Interviewer: The target is a DUF7793 domain-containing protein from Flavobacteriaceae.

Target sequence: MTSEKDIIQFDRAKLWTENGILFCQIRNTNVNLNLEIETLDNYINAVVKLCNGKPMPFLIDLRSSQGTILNPAAKLLAGNNDLKKLRLSEAFIINSIKMKLLINSYKRIFEPVTPFQIFDNLKDGLEYCIKIKNDYYDGER

Starting minibinder: MSLEERLEKVFKEIQDAVKKFAKKNGGKLSPEGFEEYLKENVSPEKLEKLKEEAEEILKELGFSEEEAEEIYNSVLKFFLNIFEALQ

Predicted complex (target, then binder):
């Protein structure tokens, strides 16, 4: 596939869109994400720019993250009005039970509205996102 | 109920207990303060049950005793940080 996509690369995250899905790959080895709150604003702005007003399922790849990025930043992510309009669903890709516990806690405390599922592999997460995308846009027609 | 579902249920109870501790303490929240709170305000048996059950389920999932303790402490600290930030 040769669709043009803007890739926005940060030190600890890579964000892009492909086939109507927003991808976010996190490579965070530091559990103290709150020390980089300005960086979180940049991540949110990148998502808004990449989606360009089009609601999308989000695929969030956390397999290279060793800590949580969900401390105080979780409240900012959950409460951002632009993300609420764009975030159709979330597929979290993980490789640890610790991350599963943290994600479920984040969703329960801060953001119980957006549908989500947790996967241990990219393929299943992508299939979930494709189904959500197709259901949403088919329902518009 | 699967081991992972049982583990989530145990950590949800721990989270609820941390929330109550945070409301009462109001200050900087630590694992040691939480353990003392449970002993003095709930019961020593409650503390032992929550931690032991979480670590036992983790060991049944294949983690060593040391790994299970690290996971428990990591998740507990996450809860403490969340509720400290919400104050």
């Amino acid at each position: 596939m040769t669709s043009e996509k803007d890739i926005i690369q940060f030190d600890r995250a890579k964000l892009w869109t492909e086939n109507g899905i927003l991808f976010c790959q996190i490579r965070n080895t530091n559990v103290n994400l709150n020390l980089e709150i300005e960086t979180l604003d940049n991540y949110i702005n990148a998502v808004v720019k990449l989606c360009n007003g089009k609601p999308m399922p989000f695929l969030i790849d956390l397999r290279s993250s060793q800590g949580t990025i969900l401390n105080p930043a979780a409240k900012l992510l959950a409460g951002n009005n632009d993300l609420k309009k764009l975030r159709l669903s979330e597929a979290f890709i993980i490789n640890s039970i610790k991350m599963k516990l943290l994600i479920n806690s984040y969703k329960r405390i801060f953001e119980p509205v957006t549908p989500f599922q947790i996967f241990d592999n990219l393929k299943d997460g992508l299939e979930y996102c494709i189904k959500i995308k197709n259901d949403y846009y088919d329902g518009e027609r | 109920m699967s081991l992972e579902e049982r583990l989530e249920k145990v950590f949800k109870e721990i989270q609820d207990a941390v929330k109550k501790f945070a409301k009462k303490n109001g200050g900087k929240l630590s694992p040691e303060g939480f353990e003392e709170y449970l002993k003095e305000n709930v019961s020593p048996e409650k503390l032992e049950k929550l931690k032991e059950e979480a670590e036992e389920i983790l060991k049944e999932l294949g983690f060593s005793e040391e790994e299970a303790e690290e996971i428990y402490n990591s998740v507990l600290k996450f809860f403490l940080n969340i509720f400290e930030a919400l104050q």

Designer: All structures and binding outcomes here are computed, not measured.

Interviewer: What happens with L7Q+Q15N+S74A+F83Y on the binder?

Designer: It is predicted to bind much worse, and the model cannot place it confidently. In the starting design, binder Leu7 rests against target Ile97 and Leu101, while Gln15 hydrogen-bonds to target Arg108 and, like Phe83, touches target Ile109. Added polarity at hydrophobic contacts may be costly, but the edits can't be separated.

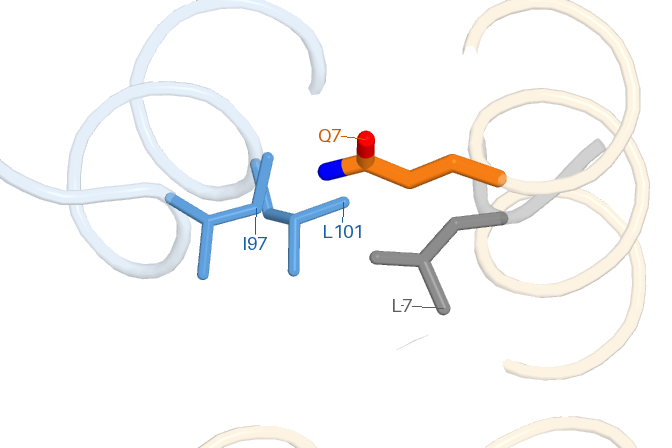
L7Q overlaid on the starting pose near Ile97 and Leu101, with the old side chain gray, the new one orange and target residues blue. In every panel, a dashed line is a polar contact in that particular model; some don't hold up in repeat predictions, and the text doesn't count them.

Interviewer: And L86A alone?

Designer: Computed binding goes up sharply, making this the current lead. Ala86, on the binder's fourth helix, still touches target Phe110 as leucine did. Elsewhere, binder Gln15 gains a hydrogen bond to target Ser105, Ile71 meets target Lys98 and Phe78 meets target Tyr106, while some contact with target Ile109 and Phe110 is lost. The smaller side chain may let the helix settle differently.

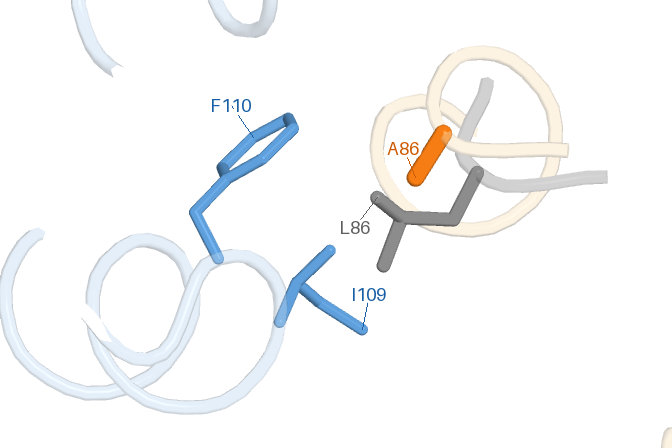
L86A beside target Ile109 and Phe110, with the old binder overlaid on the new pose.

Interviewer: What about E4I+E8Y+L58Y+S74W?

Designer: That variant is far less likely to bind, by the model, and has no reliable pose. It gives up the glutamates that form a salt bridge with target Lys100 and a hydrogen bond with target Asn104. Tryptophan might also crowd target Lys98, which binder Ser74 only grazes.

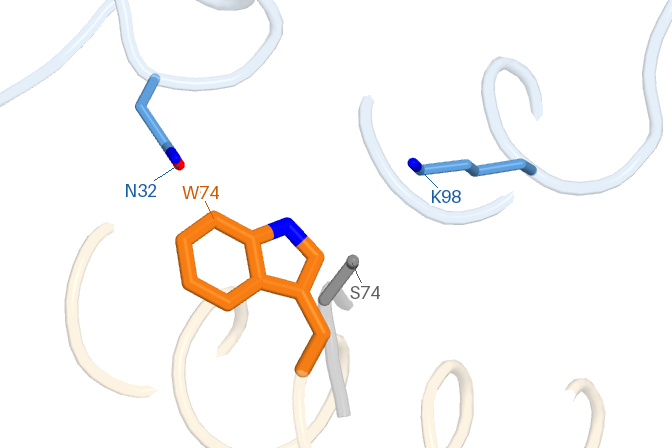
S74W overlaid on the lead's pose near target Asn32 and Lys98.

Interviewer: How does L7R+E8D+K77R+F79W fare?

Designer: Predicted binding is greatly reduced, with no trustworthy placement. Arginine brings a charge to the binder position facing target Ile97 and Leu101, and tryptophan needs more room than Phe79 occupies against target Ser105 and Ile109. Either could contribute.

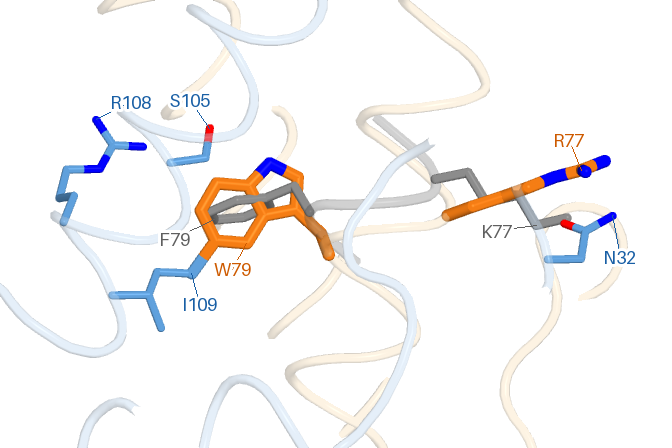
F79W and K77R with target Asn32, Ser105, Arg108 and Ile109.

Interviewer: And E8V+K19M+F78Y+F79Q?

Designer: It is predicted to bind better and becomes the current lead. On the binder's first helix, Val8 lies against target Lys100 and Asn104, giving up the glutamate's hydrogen bond. Met19 trades polar links to target Arg108 and Glu111 for contact with Ile109.

On the fourth helix, Tyr78 keeps the ring's contacts with target Thr68, Leu102, Ser105 and Tyr106. Gln79 hydrogen-bonds to target Ser105, which phenylalanine could only lean on. An amide suits that hydroxyl, though the credit belongs to the whole set.

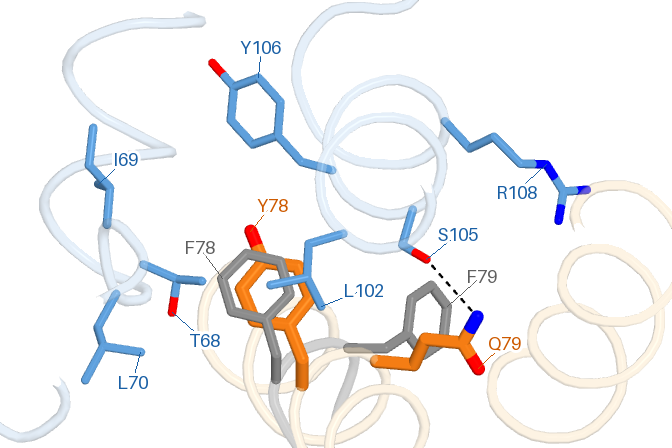
F78Y and F79Q near target Thr68, Leu102, Ser105 and Tyr106.

Interviewer: What does Q15A+K77A+I82L+F83A do?

Designer: Predicted binding is improved, so this is now the current lead. Binder Leu82 keeps isoleucine's contacts with target Ser105, Ile109 and Phe110 and adds Tyr106. Ala15 loses glutamine's hydrogen bonds to target Ser105 and Arg108 but touches Ile109, as Gln79 now does. Binder positions 77 and 83 have little contact before or after. Closer hydrophobic packing may outweigh the lost bonds.

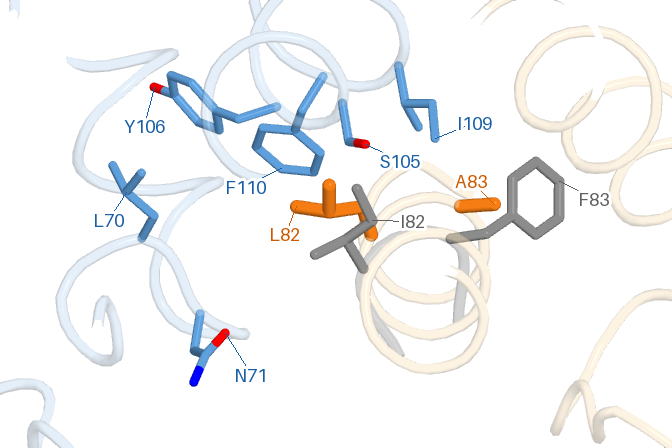
I82L and F83A near target Ser105, Tyr106, Ile109 and Phe110.

Interviewer: Next, F11Y+S74L+L82G+A83M?

Designer: Computed binding goes down steeply, and the pose is uncertain. Glycine removes the binder's Leu82 side chain from target Tyr106, Ile109 and Phe110, and tends to loosen helices. Leu74 cannot make serine's hydrogen bond to target Lys98, and Tyr11 adds a hydroxyl where phenylalanine meets target Leu101. Any of these might hurt.

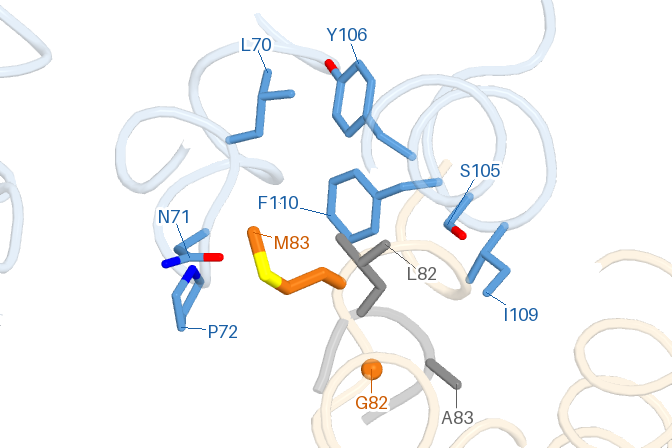
L82G and A83M overlaid on the lead's pose near target Tyr106, Ile109 and Phe110.

Interviewer: What about E4R by itself?

Designer: Predicted binding is essentially unchanged, and the lead stays. Binder Arg4 still touches target Ile97 but loses glutamate's salt bridge with target Lys100, which suggests that bridge is dispensable.

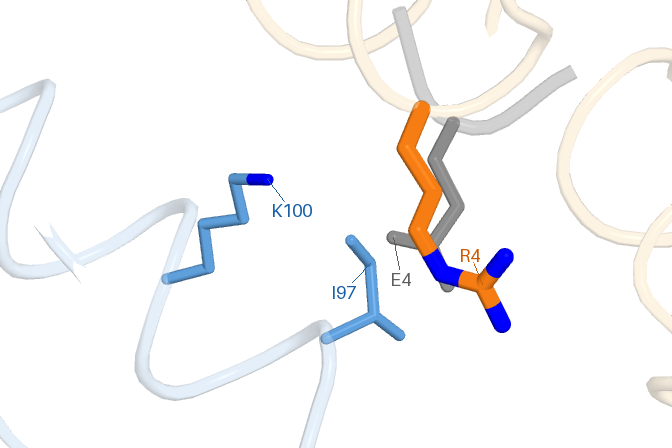
E4R with target Ile97 and Lys100.

Interviewer: And L7A?

Designer: It is predicted to bind about as well as the lead, which stands. Leucine lies against target Ile97 and Leu101, whereas alanine just brushes Leu101. So this binder position seems not to need bulk, although that says nothing about tolerating the earlier glutamine or arginine.

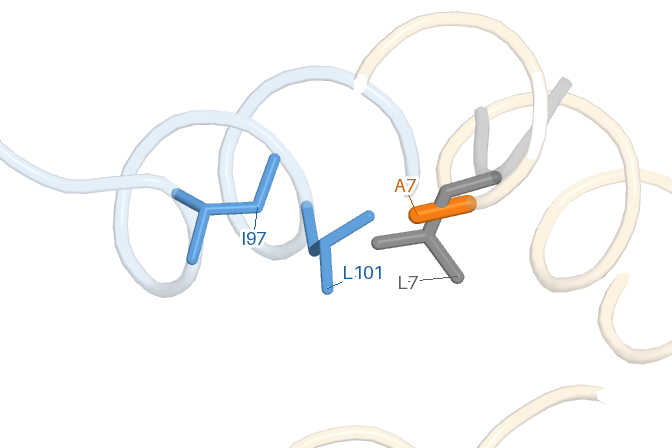
L7A with target Ile97 and Leu101.

Interviewer: How about K12S?

Designer: Computed binding holds about level, so the edit isn't kept. Serine still touches target Arg108 and removes the positive charge beside it, while binder Glu70 loses its salt bridge with target Lys98. Relieving the repulsion brings no evident net gain.

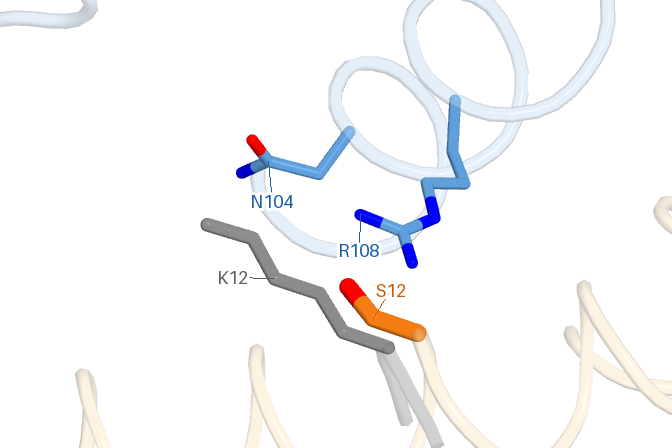
K12S with target Asn104 and Arg108.

Interviewer: What comes of V8K+M19W+E70Q+I71L?

Designer: This variant is much less likely to bind, by the model, and sits differently. Binder Lys8 and Trp19 make no lasting contact, where valine met target Lys100 and Asn104 and methionine met Ile109. Gln70 lacks the salt bridge to target Lys98, and Leu71 touches target Leu101 instead of Lys98. Lys8 may be repelled by target Lys100, but the shifted pose obscures the cause.

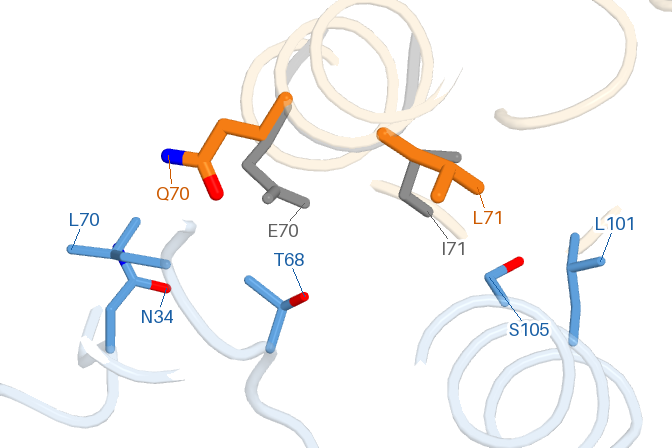
I71L and E70Q near target Thr68, Leu70 and Leu101, with the old binder overlaid on the new pose.

Interviewer: And K12D+Q79F+N81W+L82I?

Designer: It is predicted to bind far worse, despite new contacts: binder Asp12 forms a salt bridge with target Arg108, and Trp81 reaches target Leu70, Asn71 and Pro72. Meanwhile Phe79 loses the hydrogen bond to target Ser105, Ile82 loses target Tyr106, and both Phe79 and Ala15 are out of touch with target Ile109. Those central losses may outweigh gains at the rim.

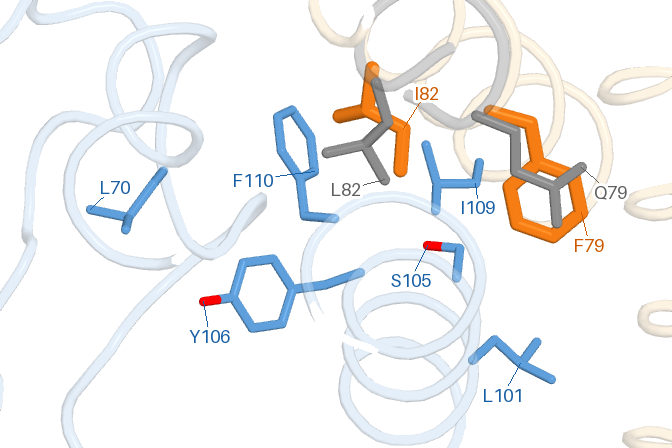
L82I and Q79F near target Ser105, Tyr106, Ile109 and Phe110.

Interviewer: What does L58F do?

Designer: Predicted binding is about the same, leaving the lead in place. Leucine, on the binder's third helix, skims target Ile97, and phenylalanine skims Leu101. The position is probably too peripheral for a ring to help.

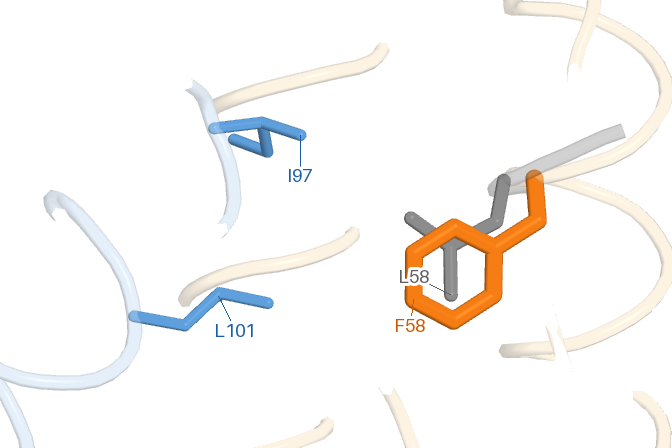
L58F with target Ile97 and Leu101.

Interviewer: Then L7V+I71V+L82K+A86V?

Designer: Computed binding goes down a long way, with no dependable pose. Lysine puts a charge where binder Leu82 nestles among target Tyr106, Ile109 and Phe110, a plausible problem. Val86 adds bulk beside target Phe110, where shrinking helped earlier, and valine suits helices poorly at all its new positions. None of this is tested separately.

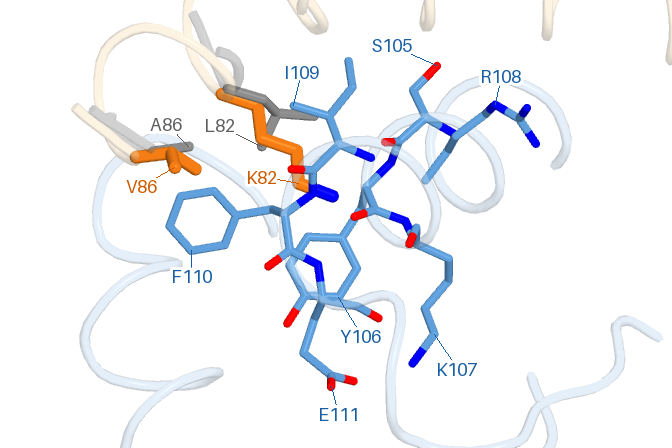
L82K and A86V overlaid on the lead's pose near target Tyr106, Ile109 and Phe110.

Interviewer: How does A85L fare?

Designer: It is about as likely to bind as the lead, by the model, and isn't adopted. Leucine reaches target Asn71 and Phe110, where alanine has only glancing contact with Pro72, Lys75 and Phe110. However, binder Tyr78 loses the hydrogen bond it makes in the lead to the backbone of target Leu70, so the changes may cancel.

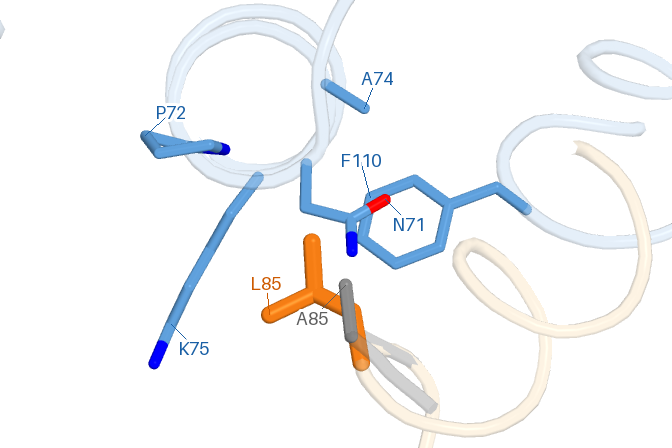
A85L near target Asn71, Pro72, Lys75 and Phe110.

Interviewer: And F63I+Y78F+N81V+A83L?

Designer: Predicted binding is strongly reduced. Without its hydroxyl, binder Phe78 cannot hydrogen-bond to the backbone of target Leu70, and it also loses target Tyr106. Ile63, in a binder loop, hardly reaches target Ile97, which phenylalanine covered. Val81 makes no steady contact, while Leu83 gains target Ile109. That hydrogen bond also disappears in variants with no predicted penalty, so its loss alone is an unlikely explanation.

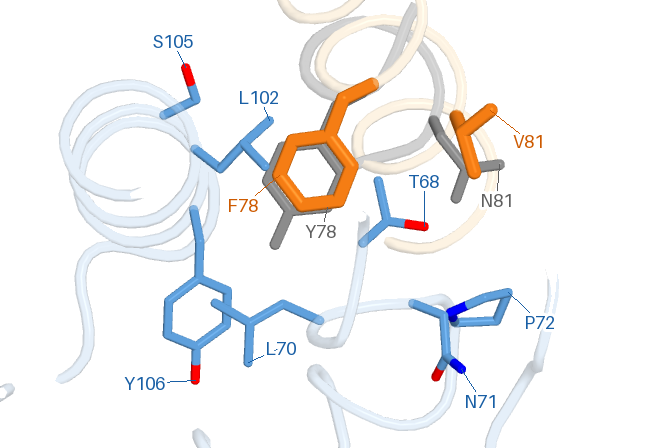
Y78F and N81V near target Leu70, Pro72, Leu102 and Tyr106.

Interviewer: What about E4I+D16Q+Q79M+L82Y?

Designer: The variant is predicted to bind much worse, and its placement is unresolved. It removes the binder's salt bridges to target Lys100 and Arg108, along with Gln79's hydrogen bond to target Ser105. Tyrosine may also be too large for the space Leu82 fills.

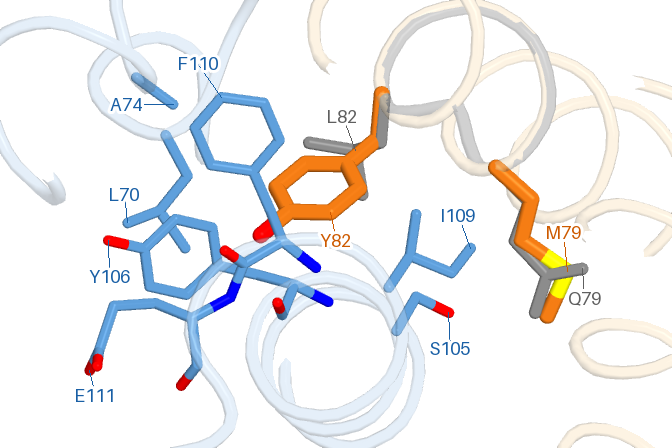
L82Y and Q79M overlaid on the lead's pose near target Ser105, Tyr106, Ile109 and Phe110.

Interviewer: Which design comes out best overall?

Designer: The one carrying L86A, E8V+K19M+F78Y+F79Q and Q15A+K77A+I82L+F83A. It is predicted to bind far better than the start, with a confidently modelled interface.

Final sequence: MSLEERLVKVFKEIADAVMKFAKKNGGKLSPEGFEEYLKENVSPEKLEKLKEEAEEILKELGFSEEEAEEIYNSVLAYQLNLAEAAQ

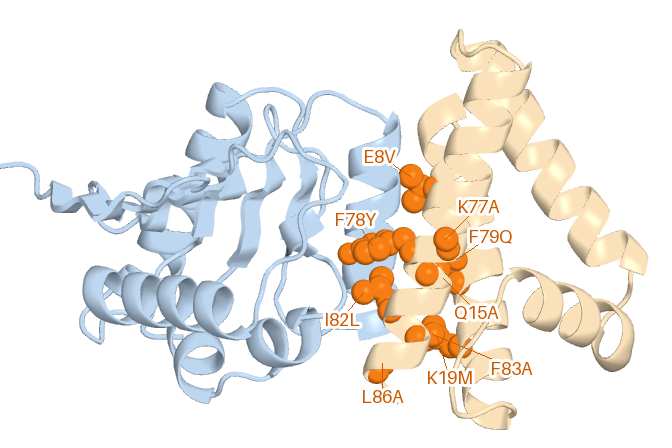
The final complex, with the target pale blue, the binder pale orange and side chains that differ from the start as orange spheres.

Interviewer: So what does this target want from a binder?

Designer: The predictions favor the binder's first and fourth helices lying along the target's helical stretch from Ile97 to Phe110. At one end, hydrophobic binder residues Leu7, Phe11, Phe63 and Val75 cover target Ile97 and Leu101, with Val8 alongside, though position 7 tolerates alanine. At the other, Ala15, Met19, Leu82 and Ala86 fit around target Ile109 and Phe110. A small side chain at 86 has the clearest support, since that gain comes from a single edit.

Between them, the favored design has Tyr78 against target Leu102 and Tyr106, and Gln79 hydrogen-bonding to target Ser105. Acidic Asp16 and Glu70 pair with target Arg108 and Lys98, and Ser74 also bonds to Lys98, but single edits to the charges at binder positions 4 and 12 make little predicted difference.

The predictions argue against replacing binder Leu82 with glycine, lysine or tyrosine, swapping Gln79 for a hydrophobic residue, or making position 7 polar, although each warning comes from combined edits. Extra bulk at the rim, at positions 58 and 85, brings no computed gain.